User: The target is molybdopterin converting factor subunit 1 from an Alphaproteobacteria bacterium: MKVKYFAWLRQKVGTSEEDVSPPSDVATVQDLVTWLSAQSARHADAFSEAKVFGAAIDKKVATFATPIAGASEVAFFPPFTGG
The starting binder is a nanobody: EVQLAESGGGLVEPGGSLRLSCAASGRVSRPSNMGWGRQAPGKQRELVATIDDYGEYVYVDSVKGRFTISRDNAKNTVYLQMNSLKPEDTAVYYCNADQLDSRGRPVSSWGQGTQVTVSS

A model of the two together, with the target as the first chain:
Amino acid sequence: MKVKYFAWLRQKVGTSEEDVSPPSDVATVQDLVTWLSAQSARHADAFSEAKVFGAAIDKKVATFATPIAGASEVAFFPPFTGG
Amino acid sequence: EVQLAESGGGLVEPGGSLRLSCAASGRVSRPSNMGWGRQAPGKQRELVATIDDYGEYVYVDSVKGRFTISRDNAKNTVYLQMNSLKPEDTAVYYCNADQLDSRGRPVSSWGQGTQVTVSS
């Protein structure tokens, strides 16, 4: 699957996109964030500094509880703060 | 500090179209996101669409296929083309920009909003 990073998350991770093959026990968006954070210090720091950020599956906004099975793309973007 | 000015709202019939524009005055950094939120009466403001400085975009499910977000980085302007409008699209639409300040800290800015009413 492809992972994309919008705007300043791109700058902090150091790439706008990457291809990943997470293990089958990575089931949700939250599991994916946890797994990506374990892959490098840059990923861990980017997600930690953001604290709150949005996610999308196949260009459609999703929650962190949303399953990722069958997704072609997961994207992360700066938090929606207006609320 | 950036100021955001929305335009293009109005009253339309179901099935109609509107195009919203939002011009930023002041400095919009790169990297940044610009986008649109909306708030219907009695509801919380929700994300509609966002687009980054590379042109990567996402939509909320209820508008995907009907709305198109675009961005002109040279003009610091974001657009929302809204087609096939439905009564449930009725809301105040707010322009948003998310960027980093000079110390690298996230900063969010919002416009004053433009009313979109879809009614027969």
Where do they meet?

Expert: The site spans the target's F6 and A7, a helix carrying W8, R10 and Q11, a loop from K59 to V61, and the tail from F77 onward. Both chains are numbered sequentially, without an antibody scheme. All structures and outcomes here are computed rather than measured. Each design is compared with the template, the best binder so far.

User: What does N33→T/Y59→P do to the binder?

Expert: It is predicted to bind far worse, with no reliable placement. Binder N33 rests against target F6, A7 and P78, while binder Y59 forms backbone hydrogen bonds with target K59 and V61. Proline lacks an amide hydrogen and may break that pairing, though either change could be responsible.

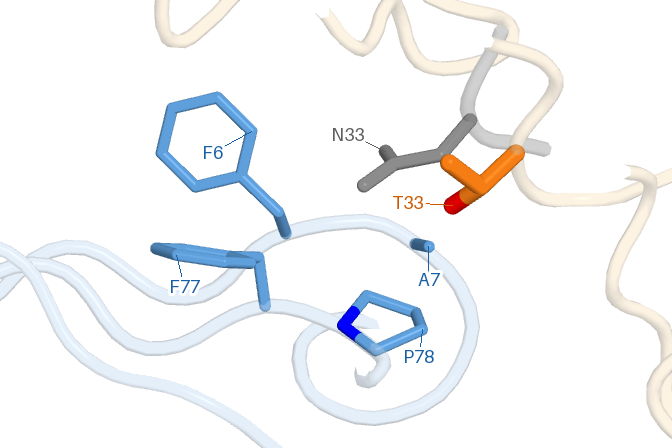
N33→T beside target F6, A7, F77 and P78, with the old side chain gray, the new one orange and the target blue. In every panel, a dashed line is a polar contact in that particular model; a bond that most other predictions lack is treated as absent in the text.

User: And D53→I/Y54→N/S108→Y?

Expert: This scores far below the template, and no dependable complex emerges. In the template, D53 forms a salt bridge with target R10, Y54 lies against target R10 and S16, and S108 hydrogen-bonds to target T81. Losing the acid is one plausible cost.

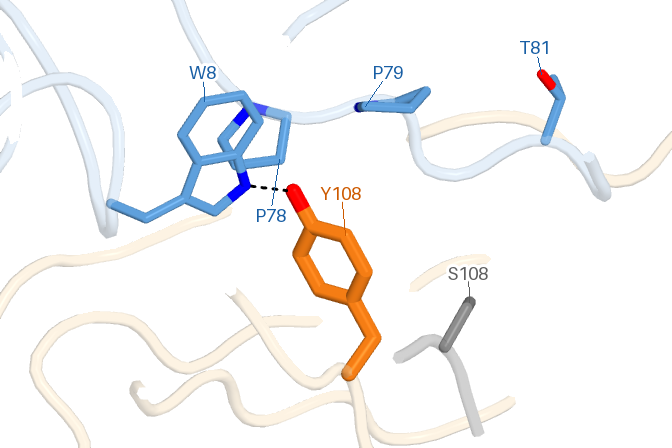
S108→Y near target W8, P78, P79 and T81.

User: What about S32→T/D52→S/S108→M?

Expert: A much weaker binder is expected. Binder D52 loses its salt bridge to target R10 and its hydrogen bond to the target's A7 backbone, which likely matters most. Methionine gives up the hydrogen bond to target T81, while position 32 stays peripheral.

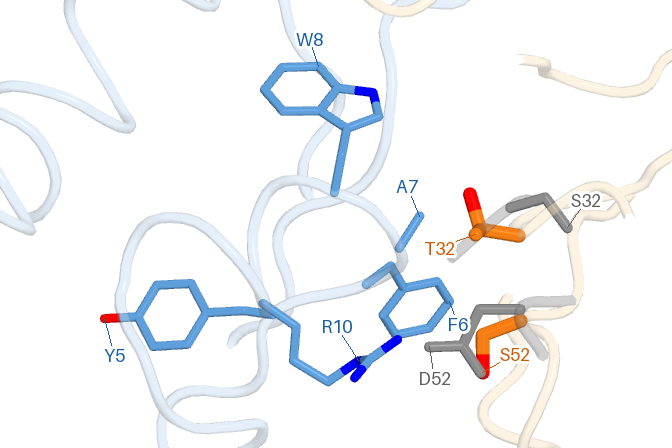
D52→S and S32→T with target F6, A7 and R10.

User: How does Y57→D/D98→N fare?

Expert: It is predicted to bind better and becomes the template. Binder D57 replaces packing on target K59 with a salt bridge and a backbone hydrogen bond. Binder N98 stays against target P78 and adds hydrogen bonds to target W8 and the P79 backbone, plausibly because an amide can donate as well as accept. Either change could supply the gain.

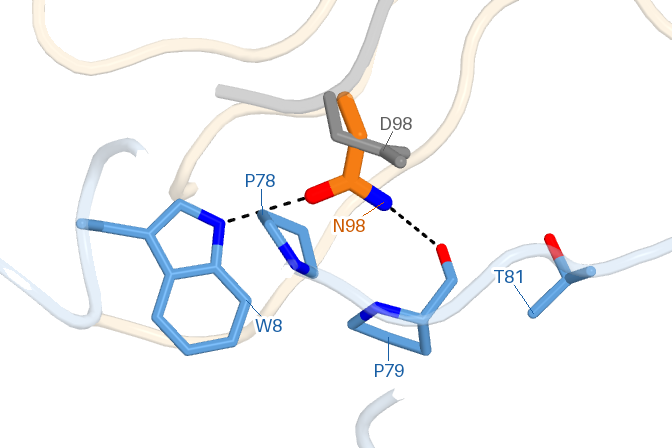
D98→N among target W8, P78, P79 and T81.

User: What happens with D53→K/N96→D/P106→L?

Expert: The design is far inferior by the score, and its position is uncertain. Lysine puts a positive charge where binder D53 pairs with target R10, suggesting repulsion. Leucine replaces a proline resting on target W8, and binder N96 only grazes target F80.

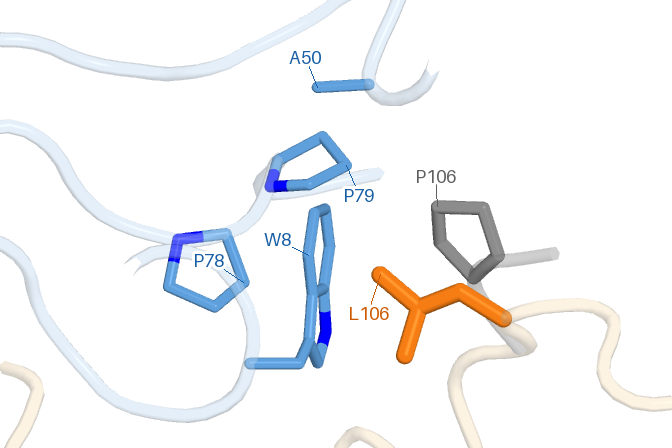
P106→L, overlaid on the template's pose, near target W8, P78 and P79.

User: And S32→D/D53→E?

Expert: That pair is computed to be strongly unfavorable. Despite keeping the charge, binder E53 makes no lasting contact with target R10, so reach may matter. Binder D32 only brushes target A7, and binder N98 loses its hydrogen bond to target W8.

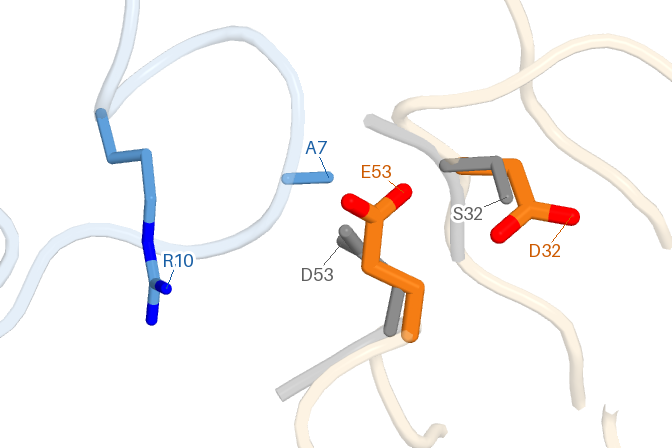
D53→E and S32→D beside target A7 and R10.

User: What does P31→T/D57→E give?

Expert: It scores about level with the template, which stays. Binder P31 sits against target A7, W8 and Q11; threonine adds a backbone hydrogen bond with W8 and a hydrogen bond to Q11. Binder E57 loses the salt bridge to target K59, so gain and loss may cancel.

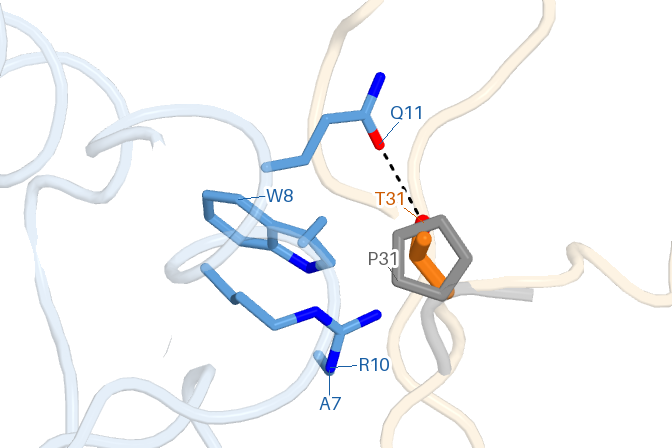
P31→T with target A7, W8, R10 and Q11.

User: How about V58→T/L100→G?

Expert: Binding is predicted to be much worse, without a settled pose. Threonine brings a hydroxyl into the largely nonpolar patch that binder V58 touches: target F6, A56, K59 and F77. Glycine removes the side chain lying against target W8. Both could cost packing.

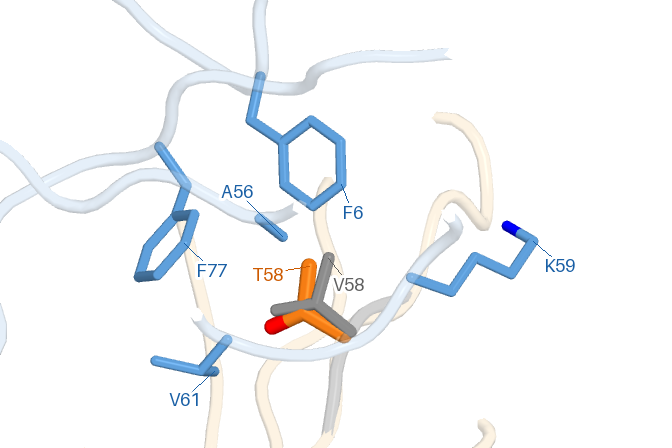
V58→T, overlaid on the template's pose, among target F6, A56, K59 and F77.

User: And N33→S/V58→E/G104→V?

Expert: This one scores far lower and cannot be placed reliably. Glutamate could bury a charge beside target F6 and F77. Serine also shortens the residue touching target P78, and valine may strain the binder's loop near target K12.

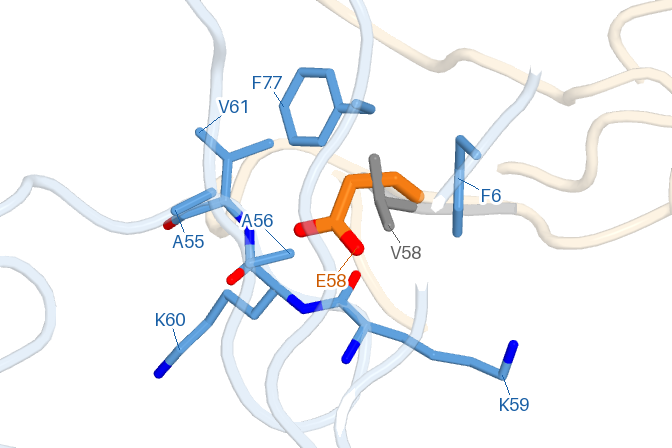
V58→E, overlaid on the template's pose, near target F6, K59 and F77.

User: What comes of D52→V/N96→L?

Expert: It is expected to be a far weaker binder, with no trustworthy pose. Valine cannot reproduce the polar bonds from binder D52 to target A7 and R10. Since binder N96 hardly reaches target F80, the lost aspartate is the likelier cause.

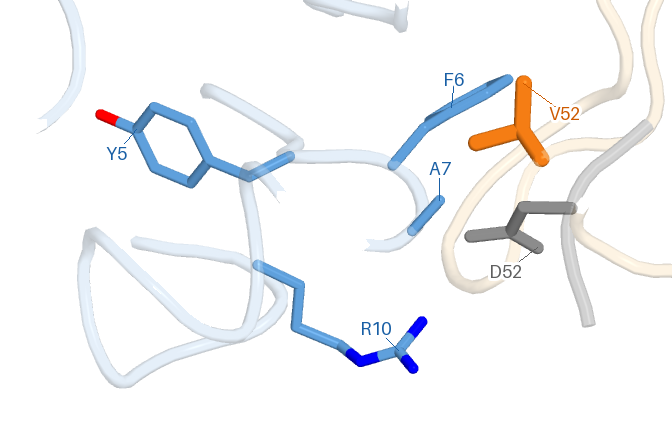
D52→V, overlaid on the template's pose, beside target F6, A7 and R10.

User: What about D57→M/V58→I?

Expert: These changes are computed to be highly unfavorable. Methionine gives up the salt bridge to target K59. Isoleucine still meets target F6, A56 and F77, but binder Y59 loses its backbone bond with target K59. The extra bulk may push the backbones apart.

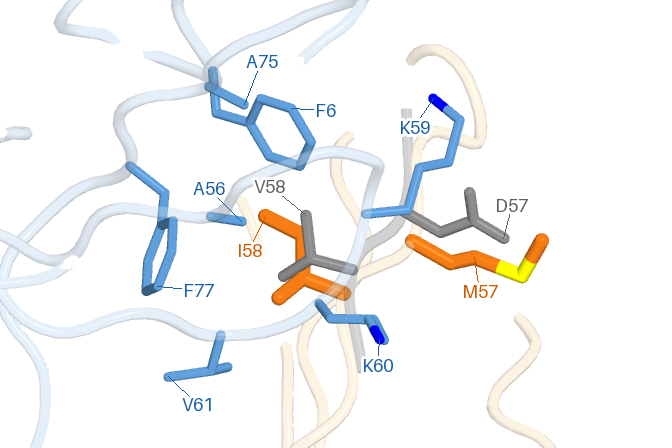
V58→I and D57→M with target F6, A56, K59 and F77.

User: And P31→V/L100→I/G104→R?

Expert: By the score it is greatly inferior, and the model finds no firm arrangement. Binder P31 and L100 both lean on target W8, and their replacements branch near the backbone, which may fit poorly. Arginine also brings positive charge toward target K12.

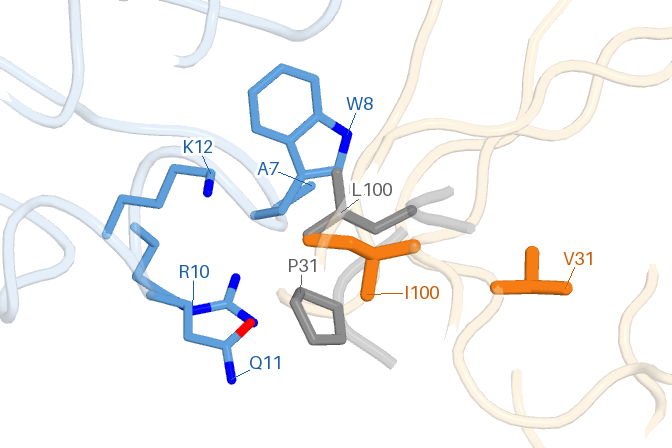
P31→V and L100→I, overlaid on the template's pose, around target W8, Q11 and K12.

User: How does S32→V/Y54→G/V58→L do?

Expert: It is predicted to bind much worse, with its placement unresolved. Glycine strips away the ring lying on target R10 and S16, and leucine may crowd target F6 and F77. Binder S32 has little contact to lose.

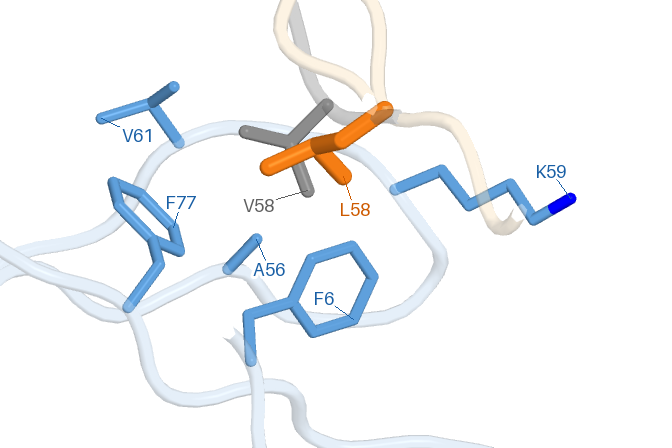
V58→L among target F6, A56, K59 and F77.

User: What of V58→Q/N98→F/G104→E?

Expert: The design scores well below the template, by a large margin, and has no convincing pose. Phenylalanine cannot make binder N98's hydrogen bonds to target W8 and P79. Glutamine is longer and more polar than the valine facing target F6, and glutamate restricts a flexible loop position. Their separate effects are unknown.

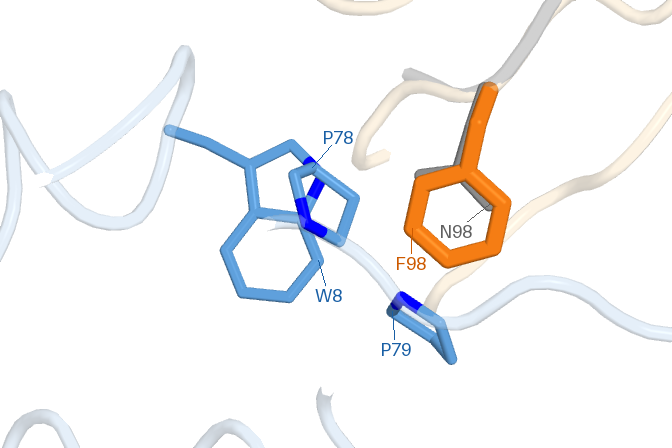
N98→F, overlaid on the template's pose, near target W8, P78 and P79.

User: And Y54→E/V58→A?

Expert: This is expected to be a stronger binder, and it takes over as the template. Binder E54 still lies against target R10 and adds a salt bridge to it. Alanine keeps contact with target K59 but gives up F6, A56 and F77, and binder N98 loses its bond to target P79. The new charge pair may outweigh those losses, or the smaller side chain may ease crowding.

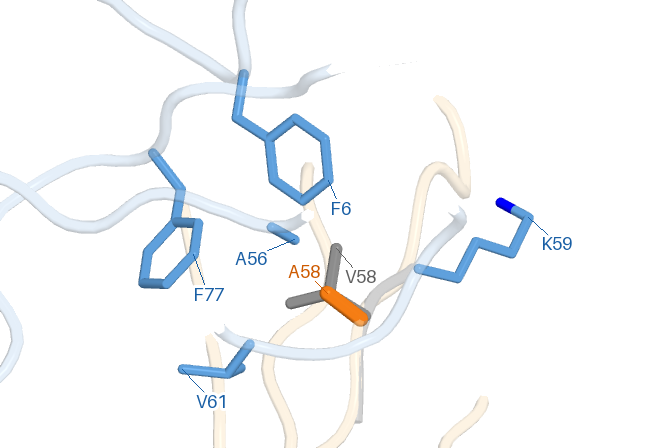
V58→A with target F6, A56, K59 and F77.

User: What does R30→K/P31→D/D57→Y do?

Expert: It scores above the template and replaces it. Binder D31 gains a salt bridge to target R10, a hydrogen bond to target Q11 and a backbone bond with target W8, which proline could not donate. Binder K30 just skims target R10, and binder N98 regains its bond to target P79. The restored tyrosine trades the salt bridge with target K59 for packing. D31 looks the likeliest contributor, though it is not tested alone.

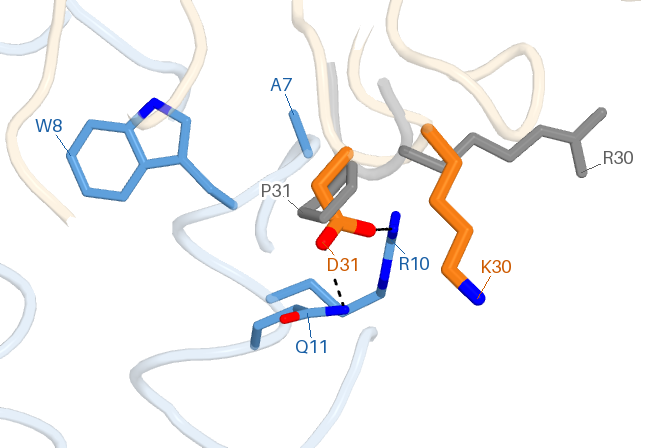
P31→D and R30→K beside target W8, R10 and Q11.

User: How about D53→E/Y57→N?

Expert: The pair is predicted to bind worse. Binder E53 holds a salt bridge to target R10 this time, but binder D31 loses its own, perhaps because the longer acid disturbs the cluster. Asparagine also gives up most of the tyrosine's contact with target K59.

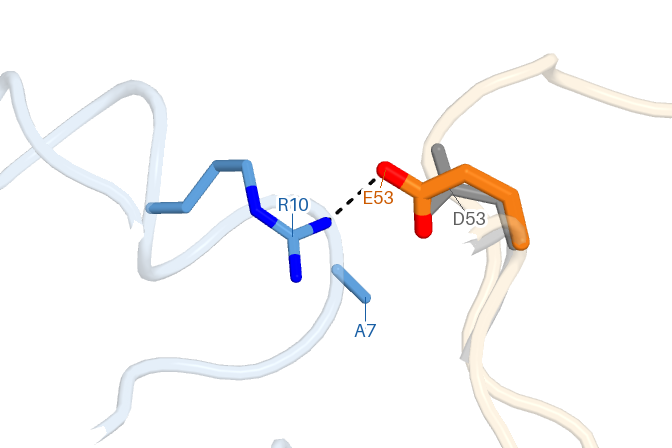
D53→E near target A7 and R10.

User: And N98→I/P106→F/S108→F?

Expert: That combination is computed to be very unfavorable. The new side chains all find contacts, collectively covering target W8, P78, P79 and T81. However, binder N98's hydrogen bonds disappear, which suggests that added nonpolar contact does not make up for them.

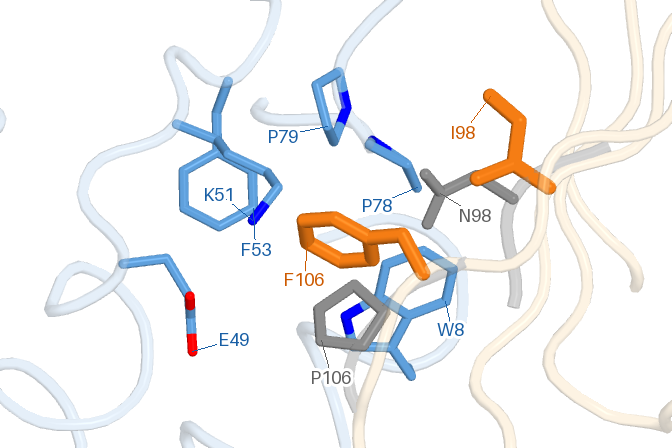
N98→I and P106→F around target W8, P78 and P79.

User: What happens with D31→Y/Y59→W/G104→A?

Expert: It is predicted to bind about equally well, so the template stands. Binder Y31 keeps the backbone bond with target W8 and spreads over target A7, R10 and Q11, possibly offsetting the lost polar bonds. Binder W59 preserves the backbone pairing with target K59 and V61, and A104 stays at the fringe.

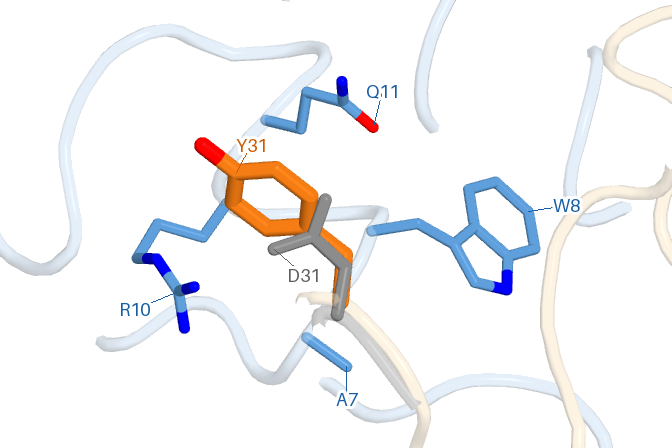
D31→Y with target A7, W8, R10 and Q11.

User: Which design is best overall?

Expert: The one carrying R30→K/P31→D/Y54→E/V58→A/D98→N, with position 57 back at tyrosine. It is predicted to bind far better than the start, with a confidently modelled interface.

Its sequence is: EVQLAESGGGLVEPGGSLRLSCAASGRVSKDSNMGWGRQAPGKQRELVATIDDEGEYAYVDSVKGRFTISRDNAKNTVYLQMNSLKPEDTAVYYCNANQLDSRGRPVSSWGQGTQVTVSS

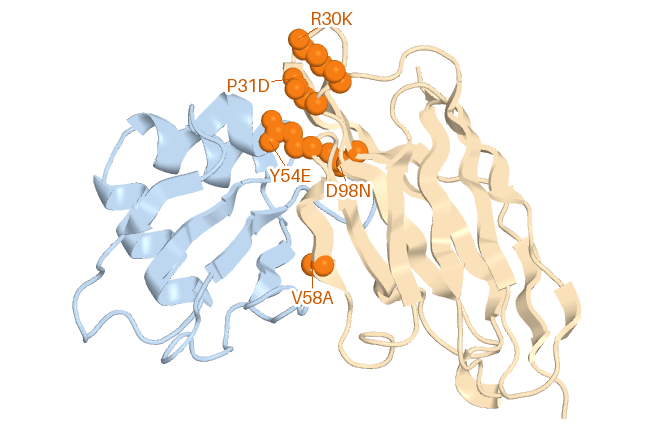
The final complex, with the target pale blue, the binder pale orange and side chains that differ from the start as orange spheres.

User: What does this target want from a binder?

Expert: The changes come in groups, so single-position preferences are inferences. The predictions favor acids around target R10: aspartate at binder 52 and 53, joined by glutamate at 54 and aspartate at 31, where tyrosine also appears tolerated.

Around target W8, they favor asparagine at binder 98 for hydrogen bonding, with L100 and P106 for packing. Along the target's K59 to V61 loop, they favor backbone pairing through binder 59, small alanine at 58, and tyrosine or aspartate at 57. Binder E56 and D61 pair with target lysines, and framework R45, L47 and W110 cover target F80, though none of these is varied.

The predictions argue against replacing the aspartates at binder 52 and 53, even with a longer acid at 53. They also disfavor proline at 59, anything larger than valine at 58, and trading the amide at 98 for a nonpolar side chain.